Designing a nanobody against an Lrp/AsnC family transcriptional regulator

Target, an Lrp/AsnC family transcriptional regulator from Euryarchaeota: MNEKDEYIIEKLLNNAKTPKTEIAKELGITEAAVRKRIKQMEDKGIILGYRAIVDWRKINRMNAFTGLDVNPENLLEVLNTLKEIEEVKAAYLTSGDHDILVEMICKDVDQLEEIHKRLAELPGVKRVCPSIVVSIAELK

Starting nanobody, numbered sequentially rather than by an antibody scheme: QVQLQESGGGLVQAGGSLRLSCAVSGIDVEYNVMYWYRQAPGKQRELVAIIWPLGRIYYADSAKGRFTISRDNTKNTVYLQMDNLKPEDTAVYYCNALTPRGTYWGQGTQVTVSS

Predicted structure:
């Protein structure tokens, strides 16, 4: 990955809607070359996707980041179950207090609690530690 | 396209050693969780070992002390060194990769341990 690709990633980090023409001008290359580089980074899995960052409370939804402590032998099965749950938007393998950090968007607290109960009952799940987003204090 | 290809299986006498290789294309073994599983005839597939991107390693009880998982990032290959093999280690051995875009399995390599 070269300096131009890193520059493109930094611009998209700051604003994914940054016009490709603006990036091209700043790099001294064509818009087509910028689009090609972005496409290549998407194909290689460097750029995994794009999502809006939303204050879910304002549209009557619940947002939680739930930590899971999981027996290593059951890790793949737990991750497969997470893939089946539509409300799960991402699962991160982490090396901190938890083994998996699960990002969820639910319609209400009852749905969130139902999902947490299901996860707690899975073989190999030792702990389910919810963190419900009550407010977004900073967004850069 | 992600592809995993196991090799290094074969027939070996009890007490012997084999080294399995999993050659990977389409993803980097350095940045993904890599697994070895095995399946004996008539049994469910069982975990053997895991290696995480940052180097954490886990072994199932059946493998501890006898098997060693490792990887060579320049060859994009994951290894399973199997020492002091026993007849109960006879199985098809599979490598597996966990990625943000899916889980991928190899076709497997047969390991047969004679008494």
């Amino acid at each position: 990955m070269n300096e131009k690709d890193e520059y493109i990633i930094e611009k998209l980090l700051n604003n994914a809607k940054t016009p490709k023409t603006e990036i091209a001008k700043e790099l001294g290359i064509t818009e087509a070359a910028v689009r090609k580089r972005i496409k290549q980074m998407e194909d290689k899995g460097i750029i995994l996707g794009y999502r809006a960052i939303v204050d879910w409370r304002k549209i009557n939804r619940m947002n939680a980041f739930t930590g899971l402590d999981v027996n290593p032998e059951n890790l793949l099965e737990v991750l497969n179950t997470l893939k089946e749950i539509e409300e799960v938007k991402a699962a991160y393998l982490t090396s901190g207090d938890h083994d998996i950090l699960v990002e969820m968007i639910c319609k209400d607290v009852d749905q969130l609690e139902e999902i947490h109960k299901r996860l707690a009952e899975l073989p190999g799940v030792k702990r389910v530690c919810p963190s419900i987003v009550v407010s977004i204090a900073e967004l850069k | 396209q992600v592809q995993l290809q196991e090799s290094g299986g074969g027939l070996v006498q009890a007490g012997g050693s084999l080294r399995l290789s999993c050659a990977v294309s389409g993803i980097d073994v350095e940045y993904n969780v890599m697994y070895w599983y095995r399946q004996a005839p008539g049994k469910q597939r069982e975990l053997v070992a895991i290696i995480w991107p940052l180097g954490r390693i886990y072994y199932a009880d059946s493998a501890k002390g006898r098997f060693t998982i490792s990887r060579d990032n320049t060859k994009n290959t994951v290894y399973l060194q199997m020492d002091n093999l026993k007849p109960e280690d006879t199985a098809v051995y599979y490598c597996n990769a966990l990625t943000p875009r899916g889980t991928y399995w190899g076709q497997g390599t047969q390991v047969t341990v004679s008494s």

Every structure here was predicted, and every binding outcome was computed from those structures rather than measured.

Trial 1. The mutation p.Leu98Phe changed a CDR3 residue that touched the target's Leu79. Predicted binding improved, and Phe98 was carried forward. The ring reached target Leu76, Leu79, Asn80 and Lys83, probably covering this helix more fully. Elsewhere, the binder's Val33 met target Leu93, and its Thr99 backbone and Thr103 hydrogen-bonded to target Lys83 and Asn80, respectively. Binder Arg101 lost its hydrogen bond to the target's Glu42 backbone.

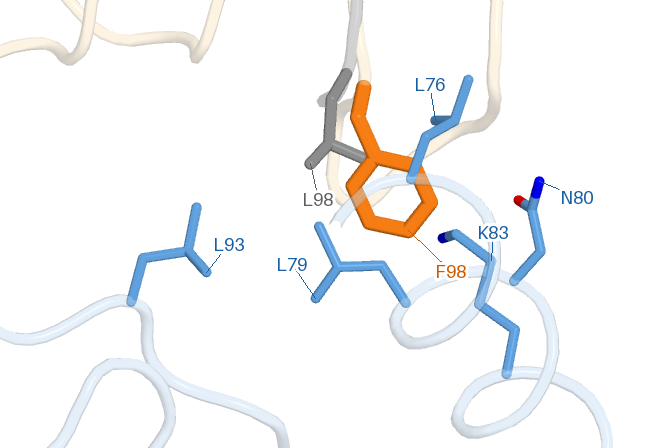
The p.Leu98Phe site, with the old side chain in gray, the new one in orange, and target Leu76, Leu79, Asn80, Lys83 and Leu93 in blue. In every panel, a dashed line is a polar contact in that particular model; the description keeps to bonds found in a majority of the models.

Trial 2. In CDR2, p.Tyr58Arg replaced a ring that lay against target Pro72 and Glu73 and hydrogen-bonded to the latter. The predicted effect, judged against the best design so far, was a large reduction in binding. The binder could no longer be placed reliably, suggesting that a potentially complementary charge was no substitute for the ring.

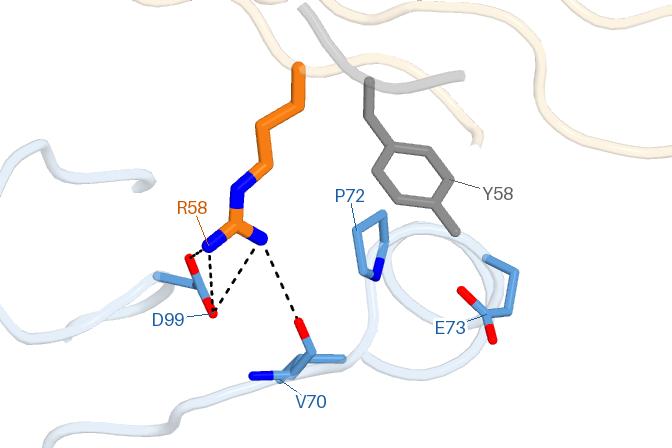
The p.Tyr58Arg site with target Val70, Pro72, Glu73 and Asp99.

Trial 3. Next, p.Phe98Trp enlarged the ring touching target Leu76, Leu79, Asn80 and Lys83. It probably made no difference to predicted binding, and Phe98 stayed. Tryptophan kept all but Lys83, while binder Thr99 and Thr103 lost their hydrogen bonds. Aromatic coverage of the leucines apparently mattered more than those bonds.

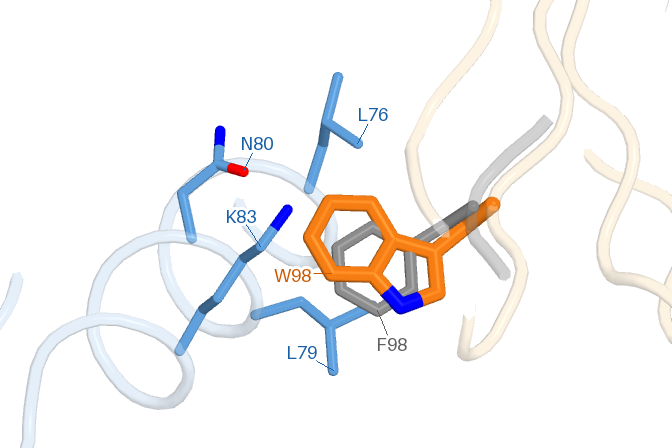
The p.Phe98Trp site with target Leu76, Leu79, Asn80 and Lys83.

Trial 4. The CDR3 mutation p.Asn96Ser shortened a residue that only grazed target Leu76. The computed verdict was weaker binding. Serine also grazed Leu76, binder Thr103 gained contact with it, and Arg101 regained its bond to the target's Glu42 backbone. These contacts did not explain the decline.

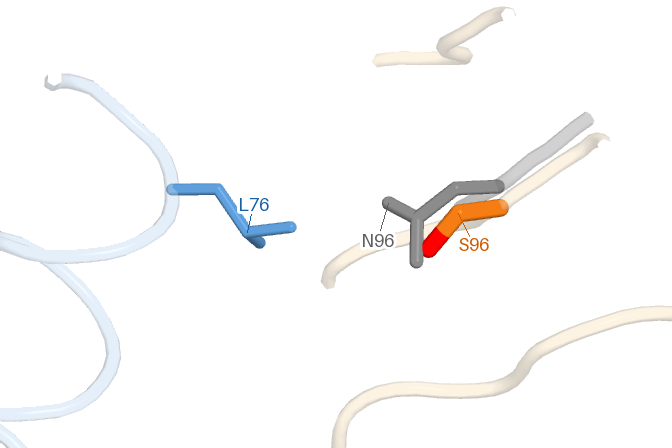
The p.Asn96Ser site with target Leu76.

Trial 5. In CDR2, p.Arg56Tyr replaced the salt-bridge partner of target Asp99. Predicted binding worsened sharply. Tyrosine found no stable contact, and binder Phe98 lost target Asn80, although Arg101 regained its Glu42 bond. Losing the charge pair was the likeliest cause.

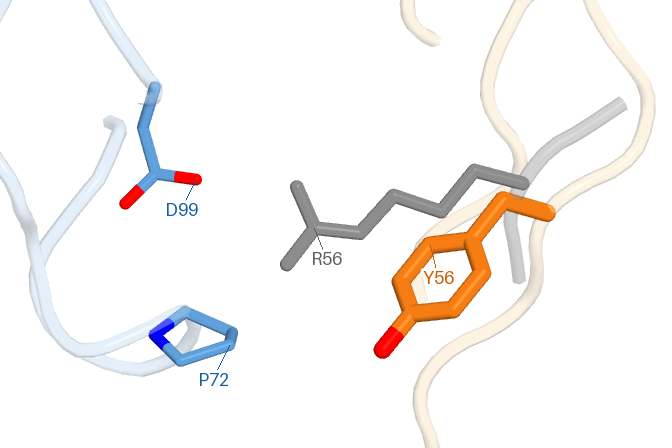
The p.Arg56Tyr site with target Pro72 and Asp99.

Trial 6. The mutation p.Tyr58Phe removed the hydroxyl from the ring that touched target Pro72 and hydrogen-bonded to Glu73. Its effect on modelled binding was about neutral, and Tyr58 was retained. Phenylalanine lay against both residues without the hydrogen bond. Together with trial 2, this suggested that the ring was the important part.

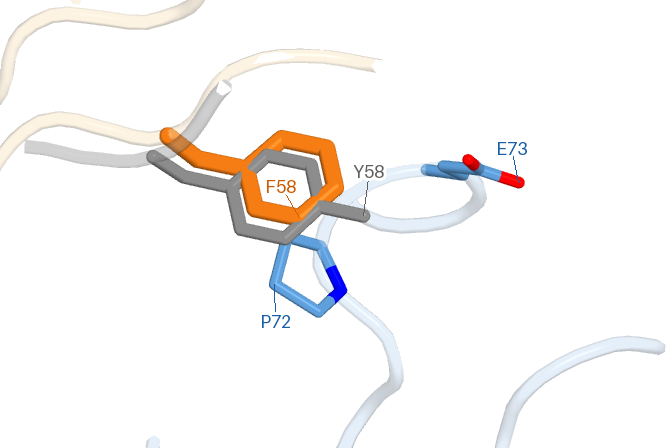
The p.Tyr58Phe site with target Pro72 and Glu73.

Trial 7. In CDR2, p.Trp52Phe shrank the ring resting on target Leu75. It probably impaired binding, according to the prediction. Phenylalanine still touched Leu75, but binder Val33 lost target Leu93, and Arg56 lost its salt bridge. The larger indole may have held these neighbors in position.

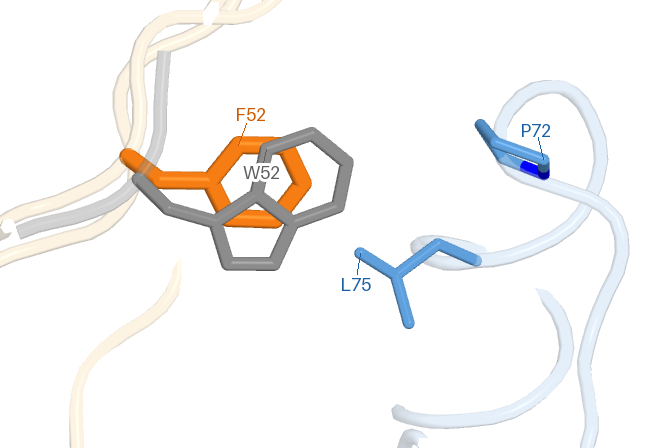
The p.Trp52Phe site with target Pro72 and Leu75.

Trial 8. In CDR1, p.Val33Thr altered the residue touching target Leu93. The verdict on predicted binding was a decline. Threonine only brushed Leu93. It is about the size of valine, so the likely cost was a hydroxyl replacing a methyl beside a hydrophobic partner.

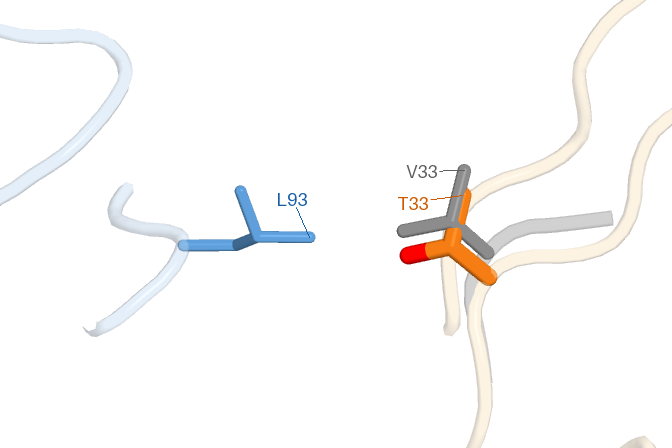
The p.Val33Thr site with target Leu93.

Trial 9. The mutation p.Trp52Arg put a charge in place of the indole against target Leu75. Computed binding fell steeply. Arginine made only marginal contact with Leu75, presumably because a flexible, charged chain could not supply the broad nonpolar face that even phenylalanine had offered in part.

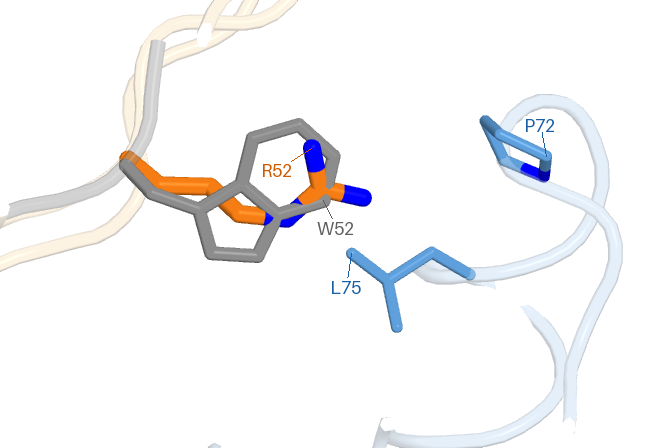
The p.Trp52Arg site with target Pro72 and Leu75.

Trial 10. In CDR2, p.Ile50Asp replaced a hydrophobic residue touching target Pro72. The predicted effect was a large loss of binding. Aspartate made no lasting contact. Binder Leu47 moved from target Glu73 to Pro72, Trp52 gained target Leu93, and Tyr35 lost target Leu76. A carboxylate was probably ill suited beside the nonpolar proline and acidic Glu73.

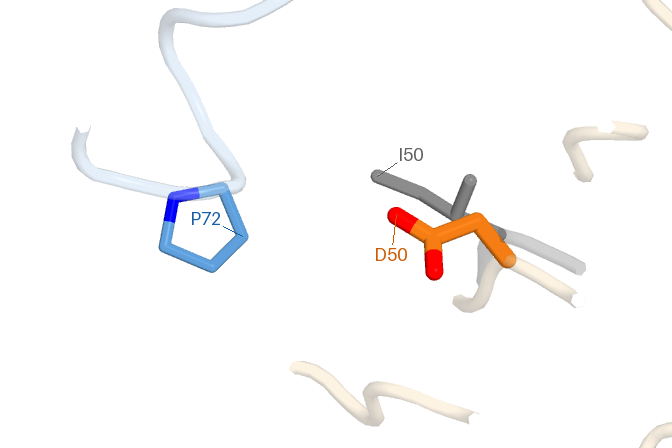
The p.Ile50Asp site with target Pro72.

Trial 11. With p.Phe98Arg, a charged chain replaced the ring spanning target Leu76, Leu79, Asn80 and Lys83. This probably weakened modelled binding. Arginine touched both leucines and hydrogen-bonded to Asn80 and the Leu79 backbone. Binder Arg101 regained its Glu42 bond, while Thr99 and Thr103 lost theirs. Since Trp98 had tolerated those same losses, the missing ring was the likelier cause.

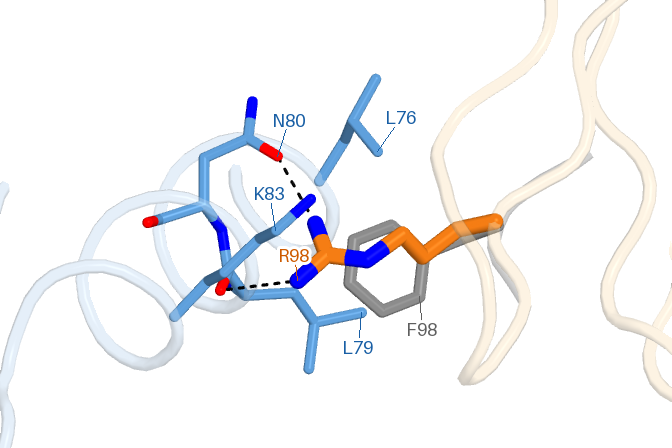
The p.Phe98Arg site with target Leu76, Leu79, Asn80 and Lys83.

Trial 12. The mutation p.Val33Leu lengthened the CDR1 side chain touching target Leu93. The computed verdict was stronger binding, and Leu33 joined Phe98 in the best design so far. Leucine kept Leu93 and also reached target Leu75, apparently filling the hydrophobic space between them.

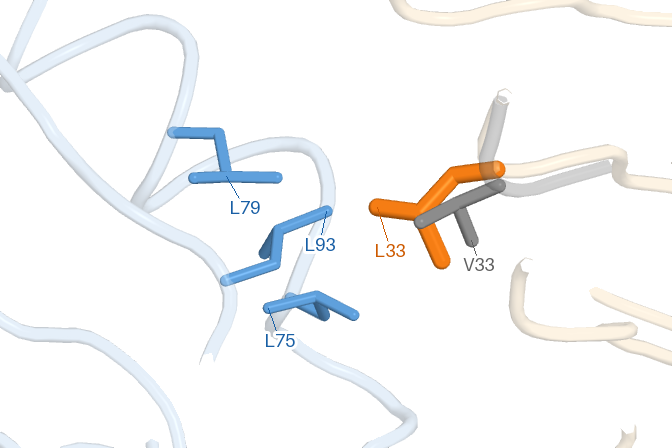
The p.Val33Leu site with target Leu75, Leu79 and Leu93.

Trial 13. Next, p.Leu33Ile substituted an isomer for the residue bridging target Leu75 and Leu93. Predicted binding worsened. Isoleucine touched only Leu93. Like valine, it branches close to the backbone, which probably left it the wrong shape to reach Leu75.

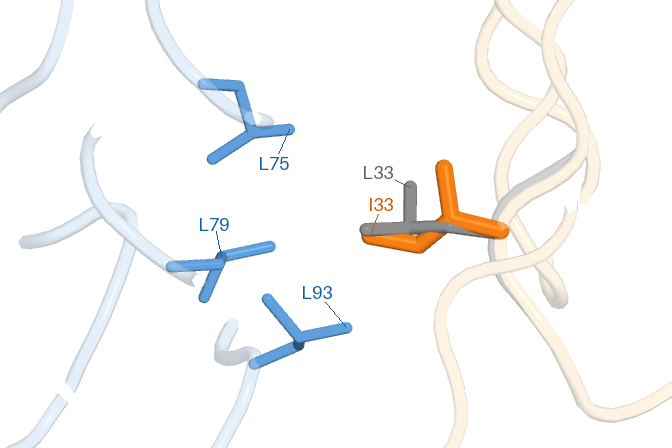
The p.Leu33Ile site with target Leu75, Leu79 and Leu93.

Trial 14. The mutation p.Leu33Phe introduced a ring where leucine touched target Leu75 and Leu93. The effect on computed binding was a large reduction. Both contacts persisted, so they did not explain the result. The rigid ring may have been too bulky for a space that fitted leucine.

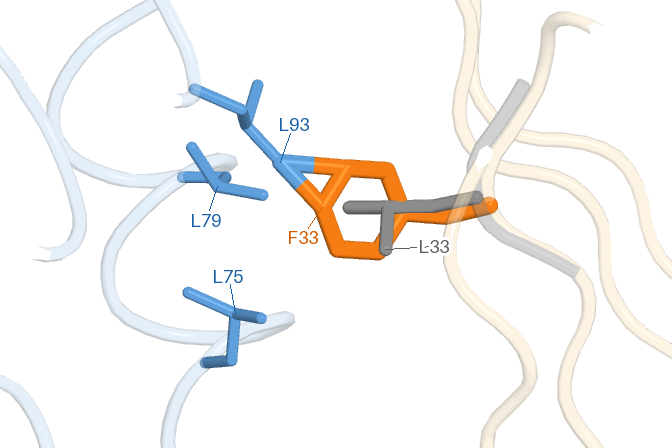
The p.Leu33Phe site with target Leu75, Leu79 and Leu93.

Trial 15. In CDR3, p.Thr99Gln changed a residue whose backbone hydrogen-bonded to target Lys83. It probably impaired binding severely, according to the prediction. The backbone bond survived, leaving no explanation in the contacts. Threonine's branched side chain may have helped shape the loop.

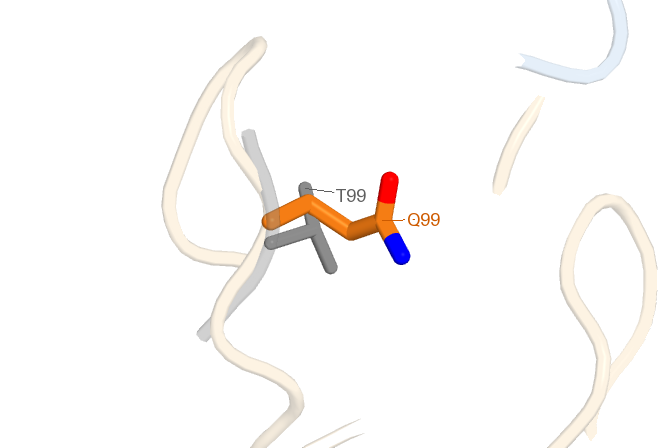
Close-up of the p.Thr99Gln site.

Trial 16. In CDR1, p.Tyr35Phe removed the hydroxyl from a ring resting against target Leu76. The verdict on predicted binding was an improvement, and Phe35 was kept. The Leu76 contact was unchanged, so any reason remained tentative. The hydroxyl had made no hydrogen bond to the target and may have been costly to bury.

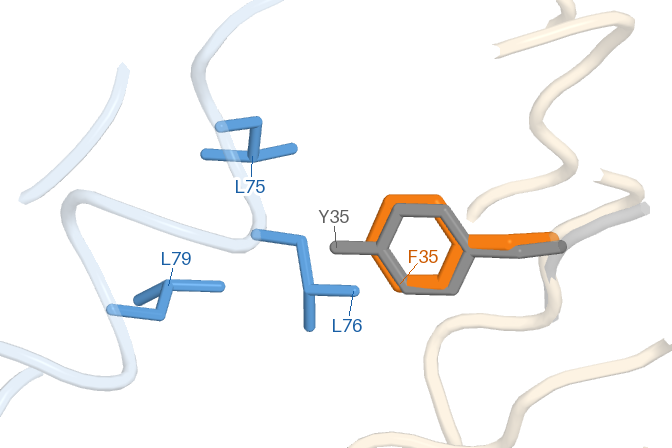
The p.Tyr35Phe site with target Leu75, Leu76 and Leu79.

The best design overall carried p.Val33Leu + p.Tyr35Phe + p.Leu98Phe. It was predicted to bind far better than the starting nanobody, with a confidently modelled interface.

Final sequence: QVQLQESGGGLVQAGGSLRLSCAVSGIDVEYNLMFWYRQAPGKQRELVAIIWPLGRIYYADSAKGRFTISRDNTKNTVYLQMDNLKPEDTAVYYCNAFTPRGTYWGQGTQVTVSS

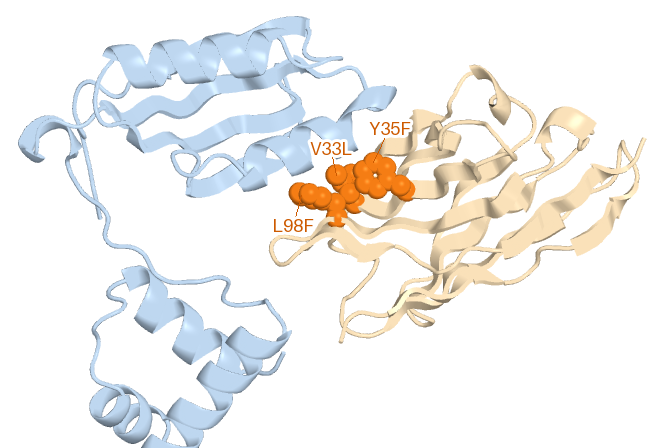
The final complex, with the target in pale blue, the binder in pale orange, and the side chains from p.Val33Leu + p.Tyr35Phe + p.Leu98Phe as orange spheres.

The predictions favored close-fitting hydrophobic side chains over the target's Pro72, Leu75, Leu76, Leu79 and Leu93. In the binder, that meant leucine at 33 to bridge Leu75 and Leu93, phenylalanine at 35 against Leu76, and phenylalanine or tryptophan at 98 across Leu76 and Leu79. In CDR2, they favored Trp52 against target Leu75, Ile50 and an aromatic ring at 58 against target Pro72, and Arg56 paired with target Asp99. Binder Asn96 and Thr99 were best retained, for unclear reasons.

The predictions disfavored charges in place of the binder's hydrophobic contacts at 50, 52, 58 and 98, a smaller ring at 52, and loss of the salt bridge at 56. At 33, they disfavored polarity, branching near the backbone and aromatic bulk.